# Fitting a nanobody to a Streptomyces peptidase inhibitor family I36 protein

How can a binder cover greasy side chains without stranding the polar groups between them? This site on a Streptomyces peptidase inhibitor family I36 protein mixes aromatic rings, opposite charges and exposed backbone, and any polar group that loses its water needs a new partner.

Target sequence: MSKARLAGTVAAVAAAVALGCGTGTEAQAAAPTSPSAVSPQVTSCPAASGYACFWVNSYRGGTMGKVSGDNPDFRYVHNTSGCTEYPGSWNDCISSVENQGTQCTVFFYSDAQYLGTRHSLSIGDRVNDFSLPSSQGGYNDPNFNDAISSNSWC

Starting nanobody: QVKLQESGGGLVQPGGSLRLSCASSVPLSSIIGMGWYRQAPGKQRELVAGITDGGSTAYADSVKGRFTISRDDAKNTVFLQMNSLTTEDTAVYYCNAVHKRGGRHSDYWGQGTQVTVSS

In silico complex, binder last:
């Protein structure tokens, strides 16, 4: 329903705090080398975890959420604050998705109750930017950004 | 092919009630989500109310408390009870259903039924 929010376009942040080569830091800290850029760290969707994962921003940017079942209303799929006007919910704030389910395709819908525009995502696939053409791994649907309101599995 | 048949629209005075029906040509057990959209002149189509196969419901903020969606699986029909109607509810109301068949999901739409609220 709501389409007032523009997609988060923070694909990169350039800054520099170097470099723990070989460290397993989860502080979303620096890439190795040049003083200029702090490469953004993405939160990874665990491979073959059974989850569909989703992010506030395109290209797996920002906060990640995840679901393992059908959810008819993302207002009740909760997360940290800053995403929606509902307390920490995932409704209408998702800009990239990944299917690490183990059984089948996940479907995402622009309205609650499995209604509205529907897009699918095969096991192992990710869509980094919904506006990209299908040939570039998108859905050719810029209006789907910040629109996901429900999901179901095949 | 799934077919949806709406009925129950018409002209009503403000404060009145109407009940819309959407009959499905297939059992509702094969429909994962079903509901009503409306489109007023010059406006974008909006979801009014939806119901899932598990019975979960959702409503647009503008109709919450006034409209009730329900399903009758024996009649393969979803209903929208619309109470306390105002002129802002004037629109064409479309039934929409998502049919699950095998691993596939398909959309079906009714032809629409006009609801007009005017004195």
């Amino acid at each position: 329903m709501s389409k007032a929010r523009l997609a988060g376009t923070v694909a990169a942040v350039a800054a520099a705090v170097a470099l723990g080569c070989g460290t397993g830091t989860e502080a979303q800290a620096a890439a190795p080398t040049s003083p200029s850029a702090v490469s953004p760290q993405v939160t990874s969707c665990p491979a073959a975890s059974g989850y569909a994962c989703f992010w506030v921003n395109s290209y797996r940017g920002g906060t990640m959420g995840k679901v393992s079942g059908d959810n008819p209303d993302f207002r009740y799929v909760h997360n940290t604050s800053g995403c929606t006007e509902y307390p920490g919910s995932w409704n209408d704030c998702i800009s990239s998705v990944e299917n690490q389910g183990t059984q089948c395709t996940v479907f995402f819908y622009s309205d609650a109750q499995y209604l509205g525009t529907r897009h699918s995502l095969s096991i192992g696939d990710r869509v980094n930017d919904f506006s990209l053409p299908s040939s570039q791994g998108g859905y050719n649907d810029p209006n789907f950004n910040d629109a996901i309101s429900s999901n179901s599995w095949c | 092919q799934v077919k949806l048949q709406e009925s129950g629209g018409g002209l009503v005075q403000p404060g009145g009630s109407l009940r819309l029906s959407c009959a499905s040509s297939v059992p509702l057990s094969s429909i994962i989500g079903m509901g009503w959209y409306r489109q007023a002149p010059g406006k974008q189509r909006e979801l009014v109310a939806g119901i899932t196969d598990g019975g979960s419901t959702a409503y647009a903020d503008s109709v919450k408390g006034r409209f009730t969606i329900s399903r009758d699986d024996a009649k393969n029909t979803v209903f929208l009870q619309m109470n306390s109607l105002t002129t802002e509810d004037t629109a064409v109301y479309y039934c929409n259903a998502v049919h699950k068949r095998g691993g596939r999901h398909s959309d079906y739409w009714g032809q629409g039924t006009q609801v007009t609220v005017s004195s």

All structures here are computed, as is every judgment that binding rises, falls or holds steady; nothing is measured. Numbering runs sequentially along each chain and follows no antibody scheme. Each mutant is compared with the template, the best design so far, and residues belong to the binder unless marked as the target's.

Initially, Ile32 in the first binding loop (CDR1) rests on target Tyr114, while CDR2 gathers around target Gln113. Framework Tyr37 hydrogen-bonds to target Asp111, and CDR3 meets target Arg118 through His105 and Asp107.

## p.Ile32Tyr and p.Val98Asn

Once these swaps are in the sequence, predicted affinity is far lower. Ile32 loses its snug role beside target Tyr114 to a bulkier ring, while Val98 in CDR3, which only grazed the target, becomes polar. The mutant has no reliable modelled placement, so its contacts cannot tell us which swap is responsible.

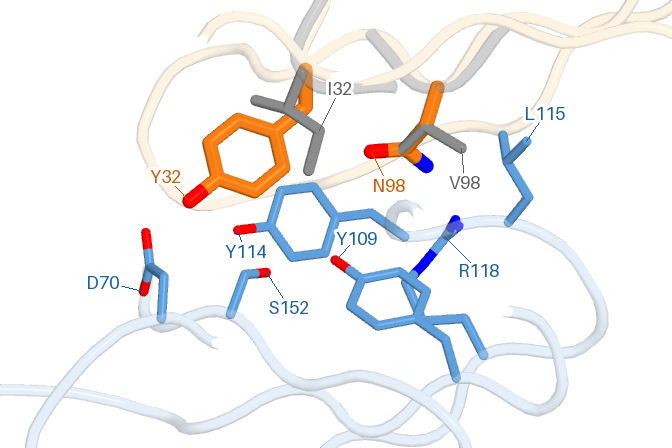
The p.Ile32Tyr and p.Val98Asn mutant is overlaid on the template's pose near target Tyr114 and Leu115, with old side chains gray, new ones orange and target residues blue. The close-ups each come from a single predicted structure, whose polar contacts are dashed; the text counts only contacts that most of the models share.

## p.Ile51Thr and p.Ser56Arg

With these CDR2 swaps in place, the binder is predicted to fall far short of the template. Ile51 hardly meets the target, but Ser56 touches target Pro72 and hydrogen-bonds to target Gln113. A long, charged arginine may not fit that niche, though no dependable pose emerges to check this.

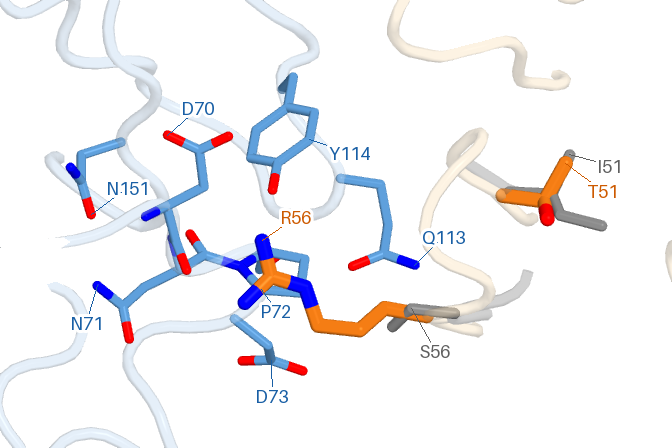
The p.Ile51Thr and p.Ser56Arg mutant is overlaid on the template's pose near target Pro72 and Gln113.

## p.Ile32Tyr, p.Arg104Asp and p.Asp107Leu

Per the model, this trio probably impairs recognition severely. Tyrosine again replaces Ile32, the CDR3 residue Arg104, which has no steady partner, reverses charge, and leucine removes the Asp107 salt bridge to target Arg118. The mutant cannot be placed with confidence. Tyr32, shared with the first mutant, is a suspect.

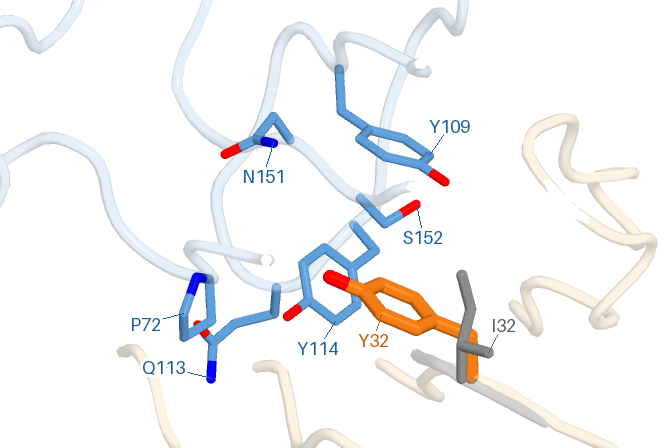
The p.Ile32Tyr swap is overlaid on the template's pose near target Tyr109 and Tyr114.

## p.Met34Val, p.Val98Asn and p.Arg104Asp

Put simply, these swaps are predicted to make the binder stick more tightly. Position 34 in CDR1 still only brushes target Leu115. Asn98, however, lies against target Tyr109 and hydrogen-bonds to the backbone of target Tyr114 and Gly116, which valine's side chain cannot do. Asp104 touches target His119 and hydrogen-bonds to target Ser120.

Nearby, Asn96, His99 and Arg101 gain hydrogen bonds, although Leu47, Ser56 and His105 lose some packing. Better polar pairing plausibly explains the gain, but no swap can claim it alone. All three enter the template.

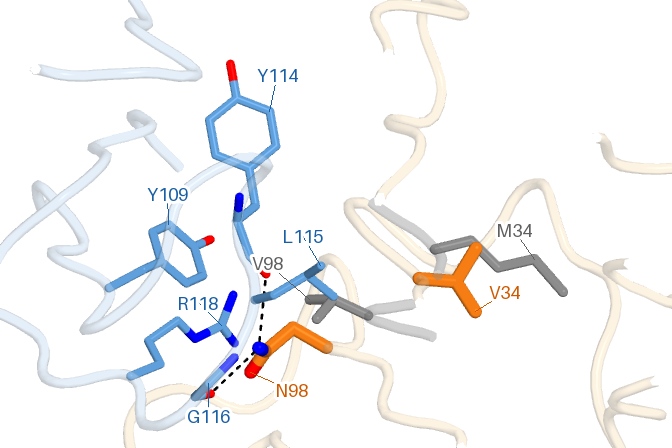
The p.Val98Asn and p.Met34Val swaps are shown with target Tyr109, Tyr114, Leu115 and Gly116.

## p.Ser106Asn

Once this CDR3 swap is made, predicted affinity is essentially unchanged. Ser106 hydrogen-bonds to target Arg118, whereas asparagine only skims it. That bond apparently adds little, perhaps because water serves as well. The template keeps serine.

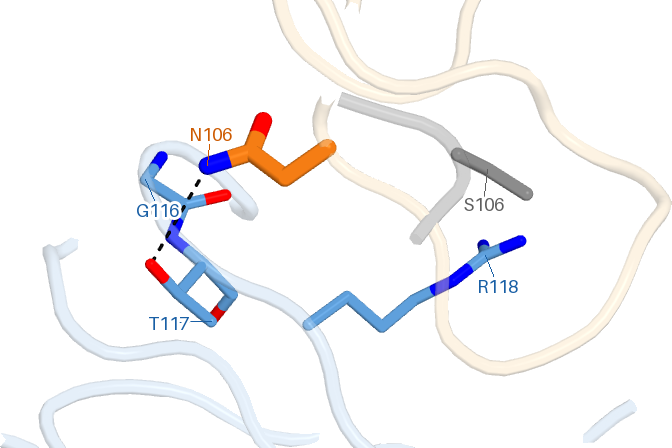
The p.Ser106Asn swap is shown near target Arg118, with the old binder overlaid on the new pose.

## p.Asp107Leu

With leucine in place, the binder outperforms the template in the prediction. Asp107 no longer makes its original salt bridge in this template and merely lies against target Gly116. Leucine reaches target Tyr109, Leu115 and Arg118, so the gain may come from covering that surface with an uncharged side chain.

Asn98 trades its bond to target Gly116 for one to target Tyr109, while His99 and Arg101 release target Arg118. Leu107 joins the template.

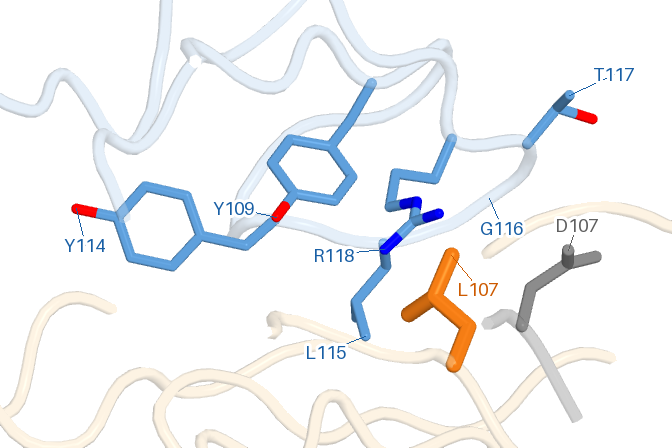
The p.Asp107Leu swap is shown with target Tyr109, Leu115, Gly116 and Arg118.

## p.Leu107Gln

Per the model, glutamine probably leaves recognition intact. It settles against target Gly116, and the bonds that Asn98, His99 and Arg101 had given up return. Others disappear, including a salt bridge that Asp104 makes to target Arg118 in the template. The two arrangements seem comparable, so position 107 need not be strictly hydrophobic. Leucine stays.

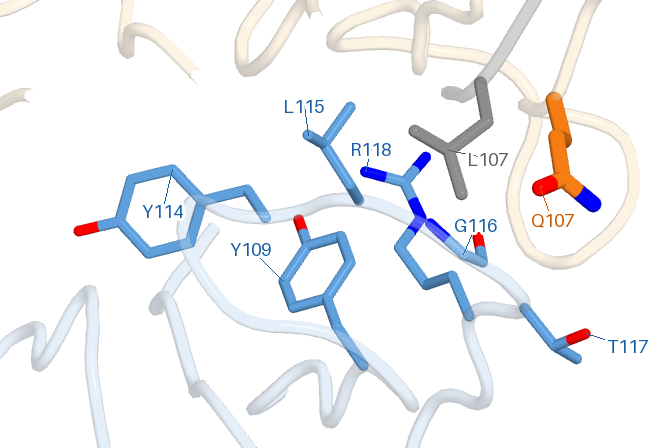
The p.Leu107Gln swap is shown with target Leu115, Gly116 and Arg118.

## p.Thr57Ile, p.Gly103Asn and p.Leu107Ser

Put simply, this combination is expected to loosen the binder's hold. Positions 57 in CDR2 and 103 in CDR3 make only glancing contact before and after. Ser107 hydrogen-bonds to the backbone of target Gly116 but abandons leucine's packing. Serine may be too short, though losing the flexible Gly103 could also matter.

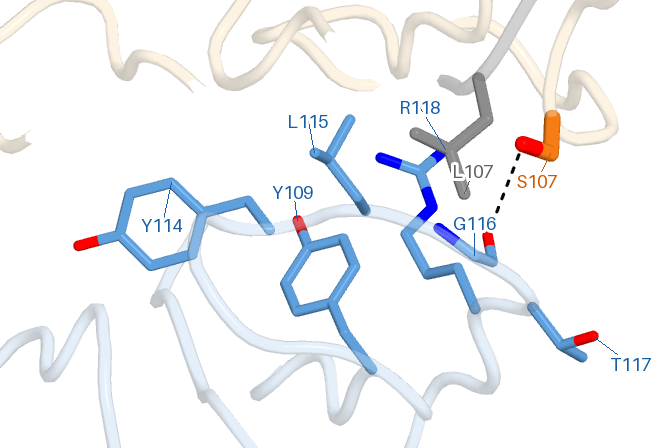
The p.Leu107Ser swap is shown with target Tyr109, Leu115, Gly116 and Arg118.

## p.Ile32Leu, p.Gly50Ser and p.Ile51Thr

Once these swaps are in, predicted affinity is about the same, and the template stands. Leu32 rests on target Tyr114 as isoleucine did. Ser50 in CDR2 adds a hydrogen bond to target Gln113, but Ser56 and Ala58 lose contacts with that residue, perhaps cancelling the benefit. Thr51 remains peripheral, and its tolerance here points toward Arg56 as the earlier problem.

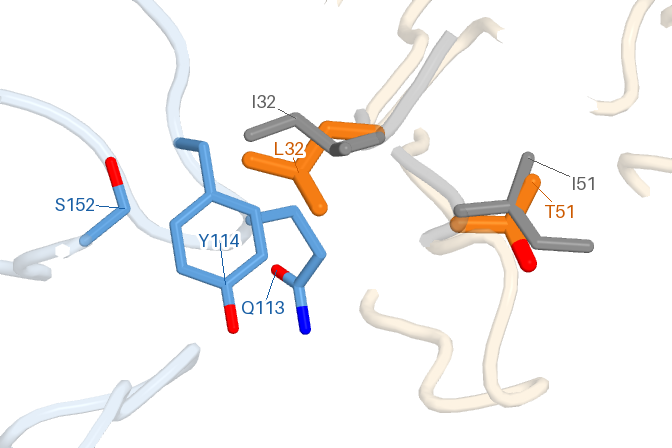
The p.Ile32Leu and p.Ile51Thr swaps are shown with target Gln113 and Tyr114.

## p.Val34Ala and p.Ala58Tyr

With this pair in place, the binder is predicted to outperform the template. Position 34 stays at the fringe of the contact. In CDR2, Ala58 touches just target Gln113, whereas tyrosine extends to target Ala112 and Arg75, and aromatic rings pair well with arginine. That broader coverage is the likelier explanation, although the swaps are not separated. Both are carried forward.

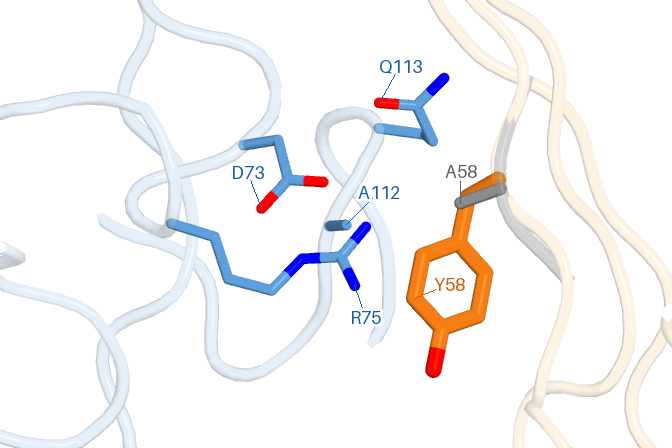
The p.Ala58Tyr swap is shown with target Arg75, Ala112 and Gln113.

## p.Ile32Tyr and p.Tyr58Leu

Per the model, these swaps probably weaken recognition greatly. Tyr32 keeps target Tyr114, adds target Phe107 and Ser152, and hydrogen-bonds to the backbone of target Trp153. Leu58, however, gives up target Arg75 and Ala112, and Ser56 loses a bond to target Gln113. The new CDR1 contacts may come at the expense of fit elsewhere.

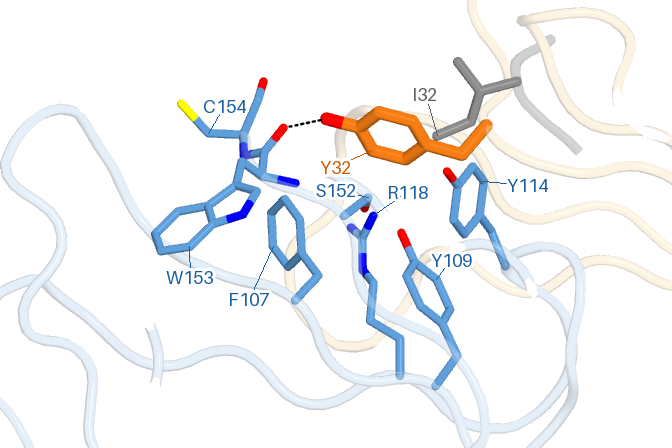
The p.Ile32Tyr swap is shown with target Phe107, Tyr114, Ser152 and Trp153.

## p.Gly50His, p.Ile51Asp and p.Ser106Arg

Put simply, this mutant is predicted to stick far less tightly. All three original residues touch the target only lightly, and no trustworthy pose is found. Histidine could crowd target Gln113 and Leu115, aspartate puts charge at a position normally facing the nanobody core, and arginine could repel target Arg118.

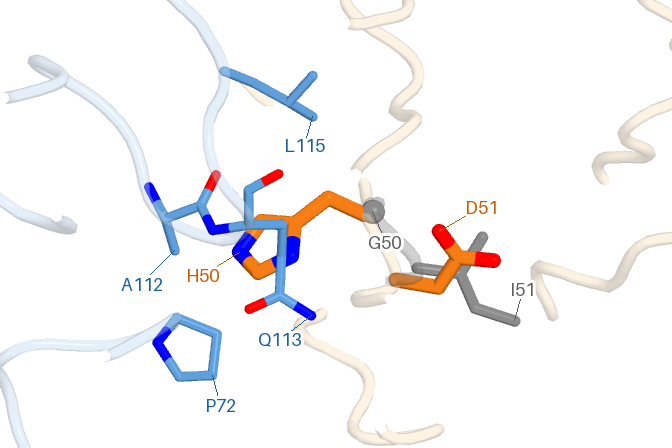
The p.Gly50His and p.Ile51Asp swaps are overlaid on the template's pose near target Gln113 and Leu115.

## p.Ile51Met, p.Asp104Ser and p.Leu107Trp

Once these swaps are present, computed affinity drops sharply. Met51 stays marginal, but Ser104 forfeits the salt bridge to target Arg118, and Trp107 touches that arginine while losing target Leu115. His105 also loses hydrogen bonds to target Arg118 and Ser152. The missing charge and the bulky ring may both unsettle CDR3.

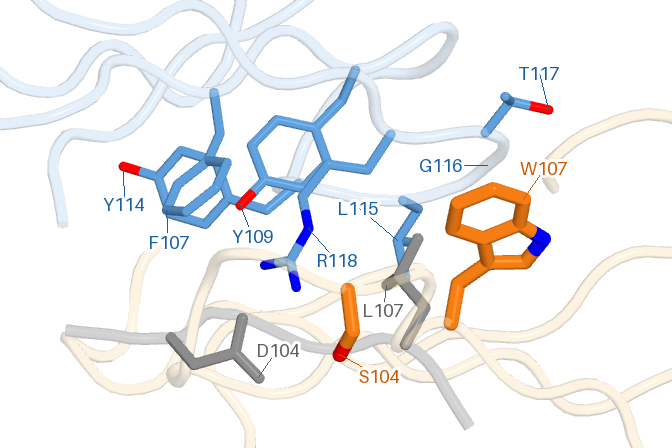
The p.Leu107Trp and p.Asp104Ser swaps are shown with target Leu115 and Arg118.

## p.Thr57Ile

With isoleucine in place, the binder matches the template in the prediction and is not adopted. Either side chain just grazes target Gln113. This suggests that the earlier loss involving Ile57 came from its companions, Asn103 or Ser107.

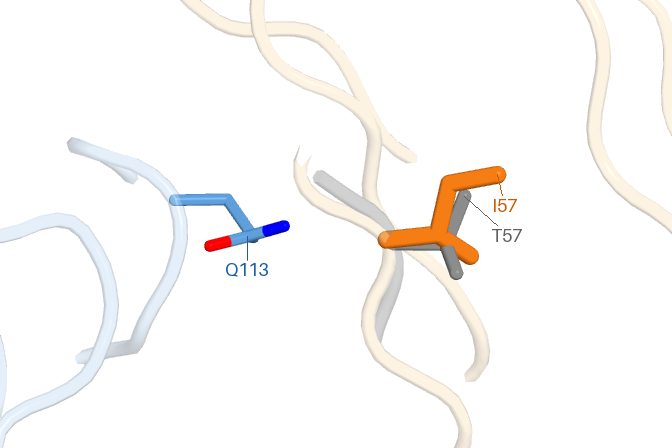
The p.Thr57Ile swap is shown with target Gln113.

## p.Thr52Pro, p.Gly103Tyr and p.Leu107Pro

Per the model, these swaps probably damage recognition badly. Pro52 in CDR2 retains threonine's contacts with target Gln113 and Tyr114, and Tyr103 gains a backbone hydrogen bond to target Arg118. Pro107, though, moves from target Leu115 and Arg118 to target Gly116 and Thr117, while Ser56 and Tyr58 lose contacts. Adding prolines and removing a glycine may restrict the loops too much.

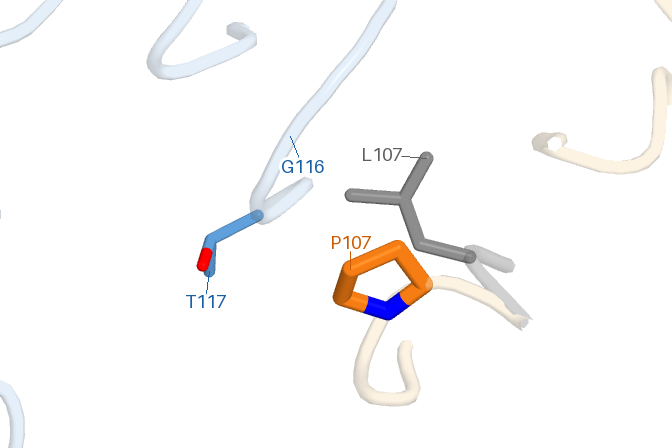
The p.Leu107Pro swap is shown near target Gly116 and Thr117, with the old binder overlaid on the new pose.

## p.Ile32Tyr and p.Ala34Val

Put simply, this CDR1 pair is expected to make the binder stick much less tightly. Tyr32 again reaches past target Tyr114 to target Phe107, Ser152 and Trp153. Meanwhile, Tyr37 loses target Leu115, Asn98 its bond to target Tyr109, and Asp104 its salt bridge. Val34 makes little contact and served in earlier templates, so the likelier cause is the large ring displacing other interactions.

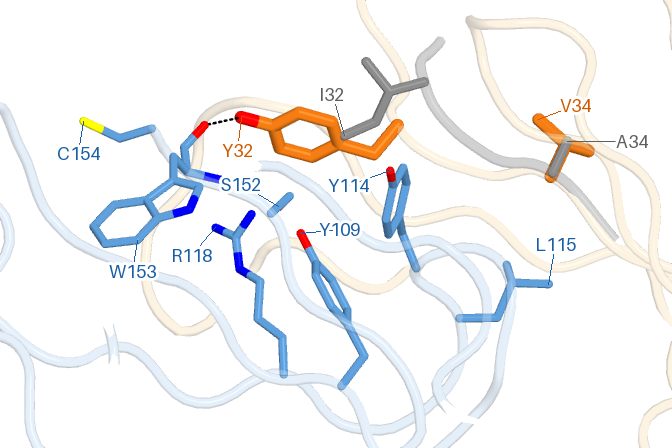
The p.Ile32Tyr and p.Ala34Val swaps are shown with target Tyr114, Leu115, Ser152 and Trp153.

## p.Gly50His, p.Asn96Asp and p.Asn98Ile

Once these swaps are in the sequence, predicted affinity is far lower. In the template, Asn96 bonds to the backbone of target Gly116, and Asn98 to target Tyr109 and the Tyr114 backbone. Neither aspartate nor isoleucine offers asparagine's side-chain donor, and His50 again adds bulk. Without a credible pose, these explanations remain tentative.

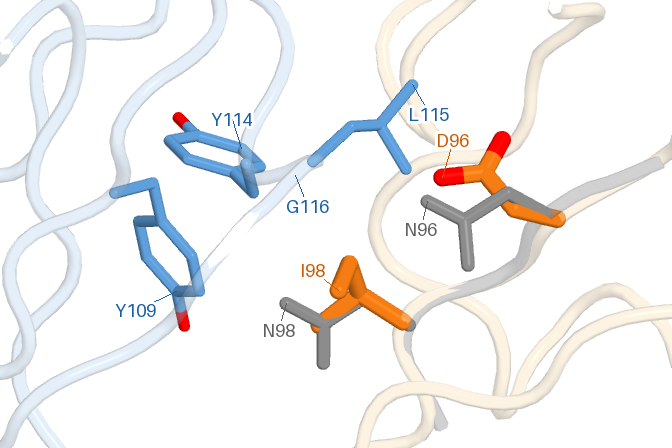
The p.Asn98Ile and p.Asn96Asp swaps are overlaid on the template's pose near target Tyr109, Tyr114 and Gly116.

## The resulting design

The best design differs from the start by p.Met34Ala, p.Ala58Tyr, p.Val98Asn, p.Arg104Asp and p.Asp107Leu. It is predicted to bind far better, with a confidently modelled interface.

Final sequence: QVKLQESGGGLVQPGGSLRLSCASSVPLSSIIGAGWYRQAPGKQRELVAGITDGGSTYYADSVKGRFTISRDDAKNTVFLQMNSLTTEDTAVYYCNANHKRGGDHSLYWGQGTQVTVSS

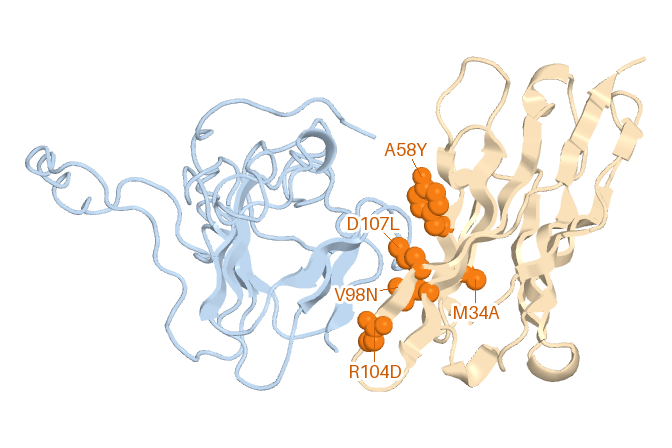
The whole final complex shows the target in pale blue, the binder in pale orange and side chains that differ from the start as orange spheres.

## What this target wants

The predictions favor a binder that follows the target from Asp111 to Arg118. Framework Tyr37 and Leu47 meet target Asp111, while Thr52 and a small, polar Ser56 hold target Gln113. An aromatic side chain at 58 extends coverage to target Arg75, and isoleucine or leucine at 32 suits target Tyr114.

In CDR3, the models favor asparagines at 96 and 98 to pair with exposed target backbone, and aspartate at 104 beside His105 to engage target Arg118. Position 107 appears to prefer a medium-sized, uncharged side chain such as leucine or glutamine. Positions 57 and 106 tolerate the modest swaps tested alone.

The clearest thing to avoid is tyrosine at 32, which accompanies a large predicted loss every time, even when it adds contacts. Histidine at 50, arginine at 56, and serine, tryptophan or proline at 107 also look unfavorable, though each is seen only alongside other swaps.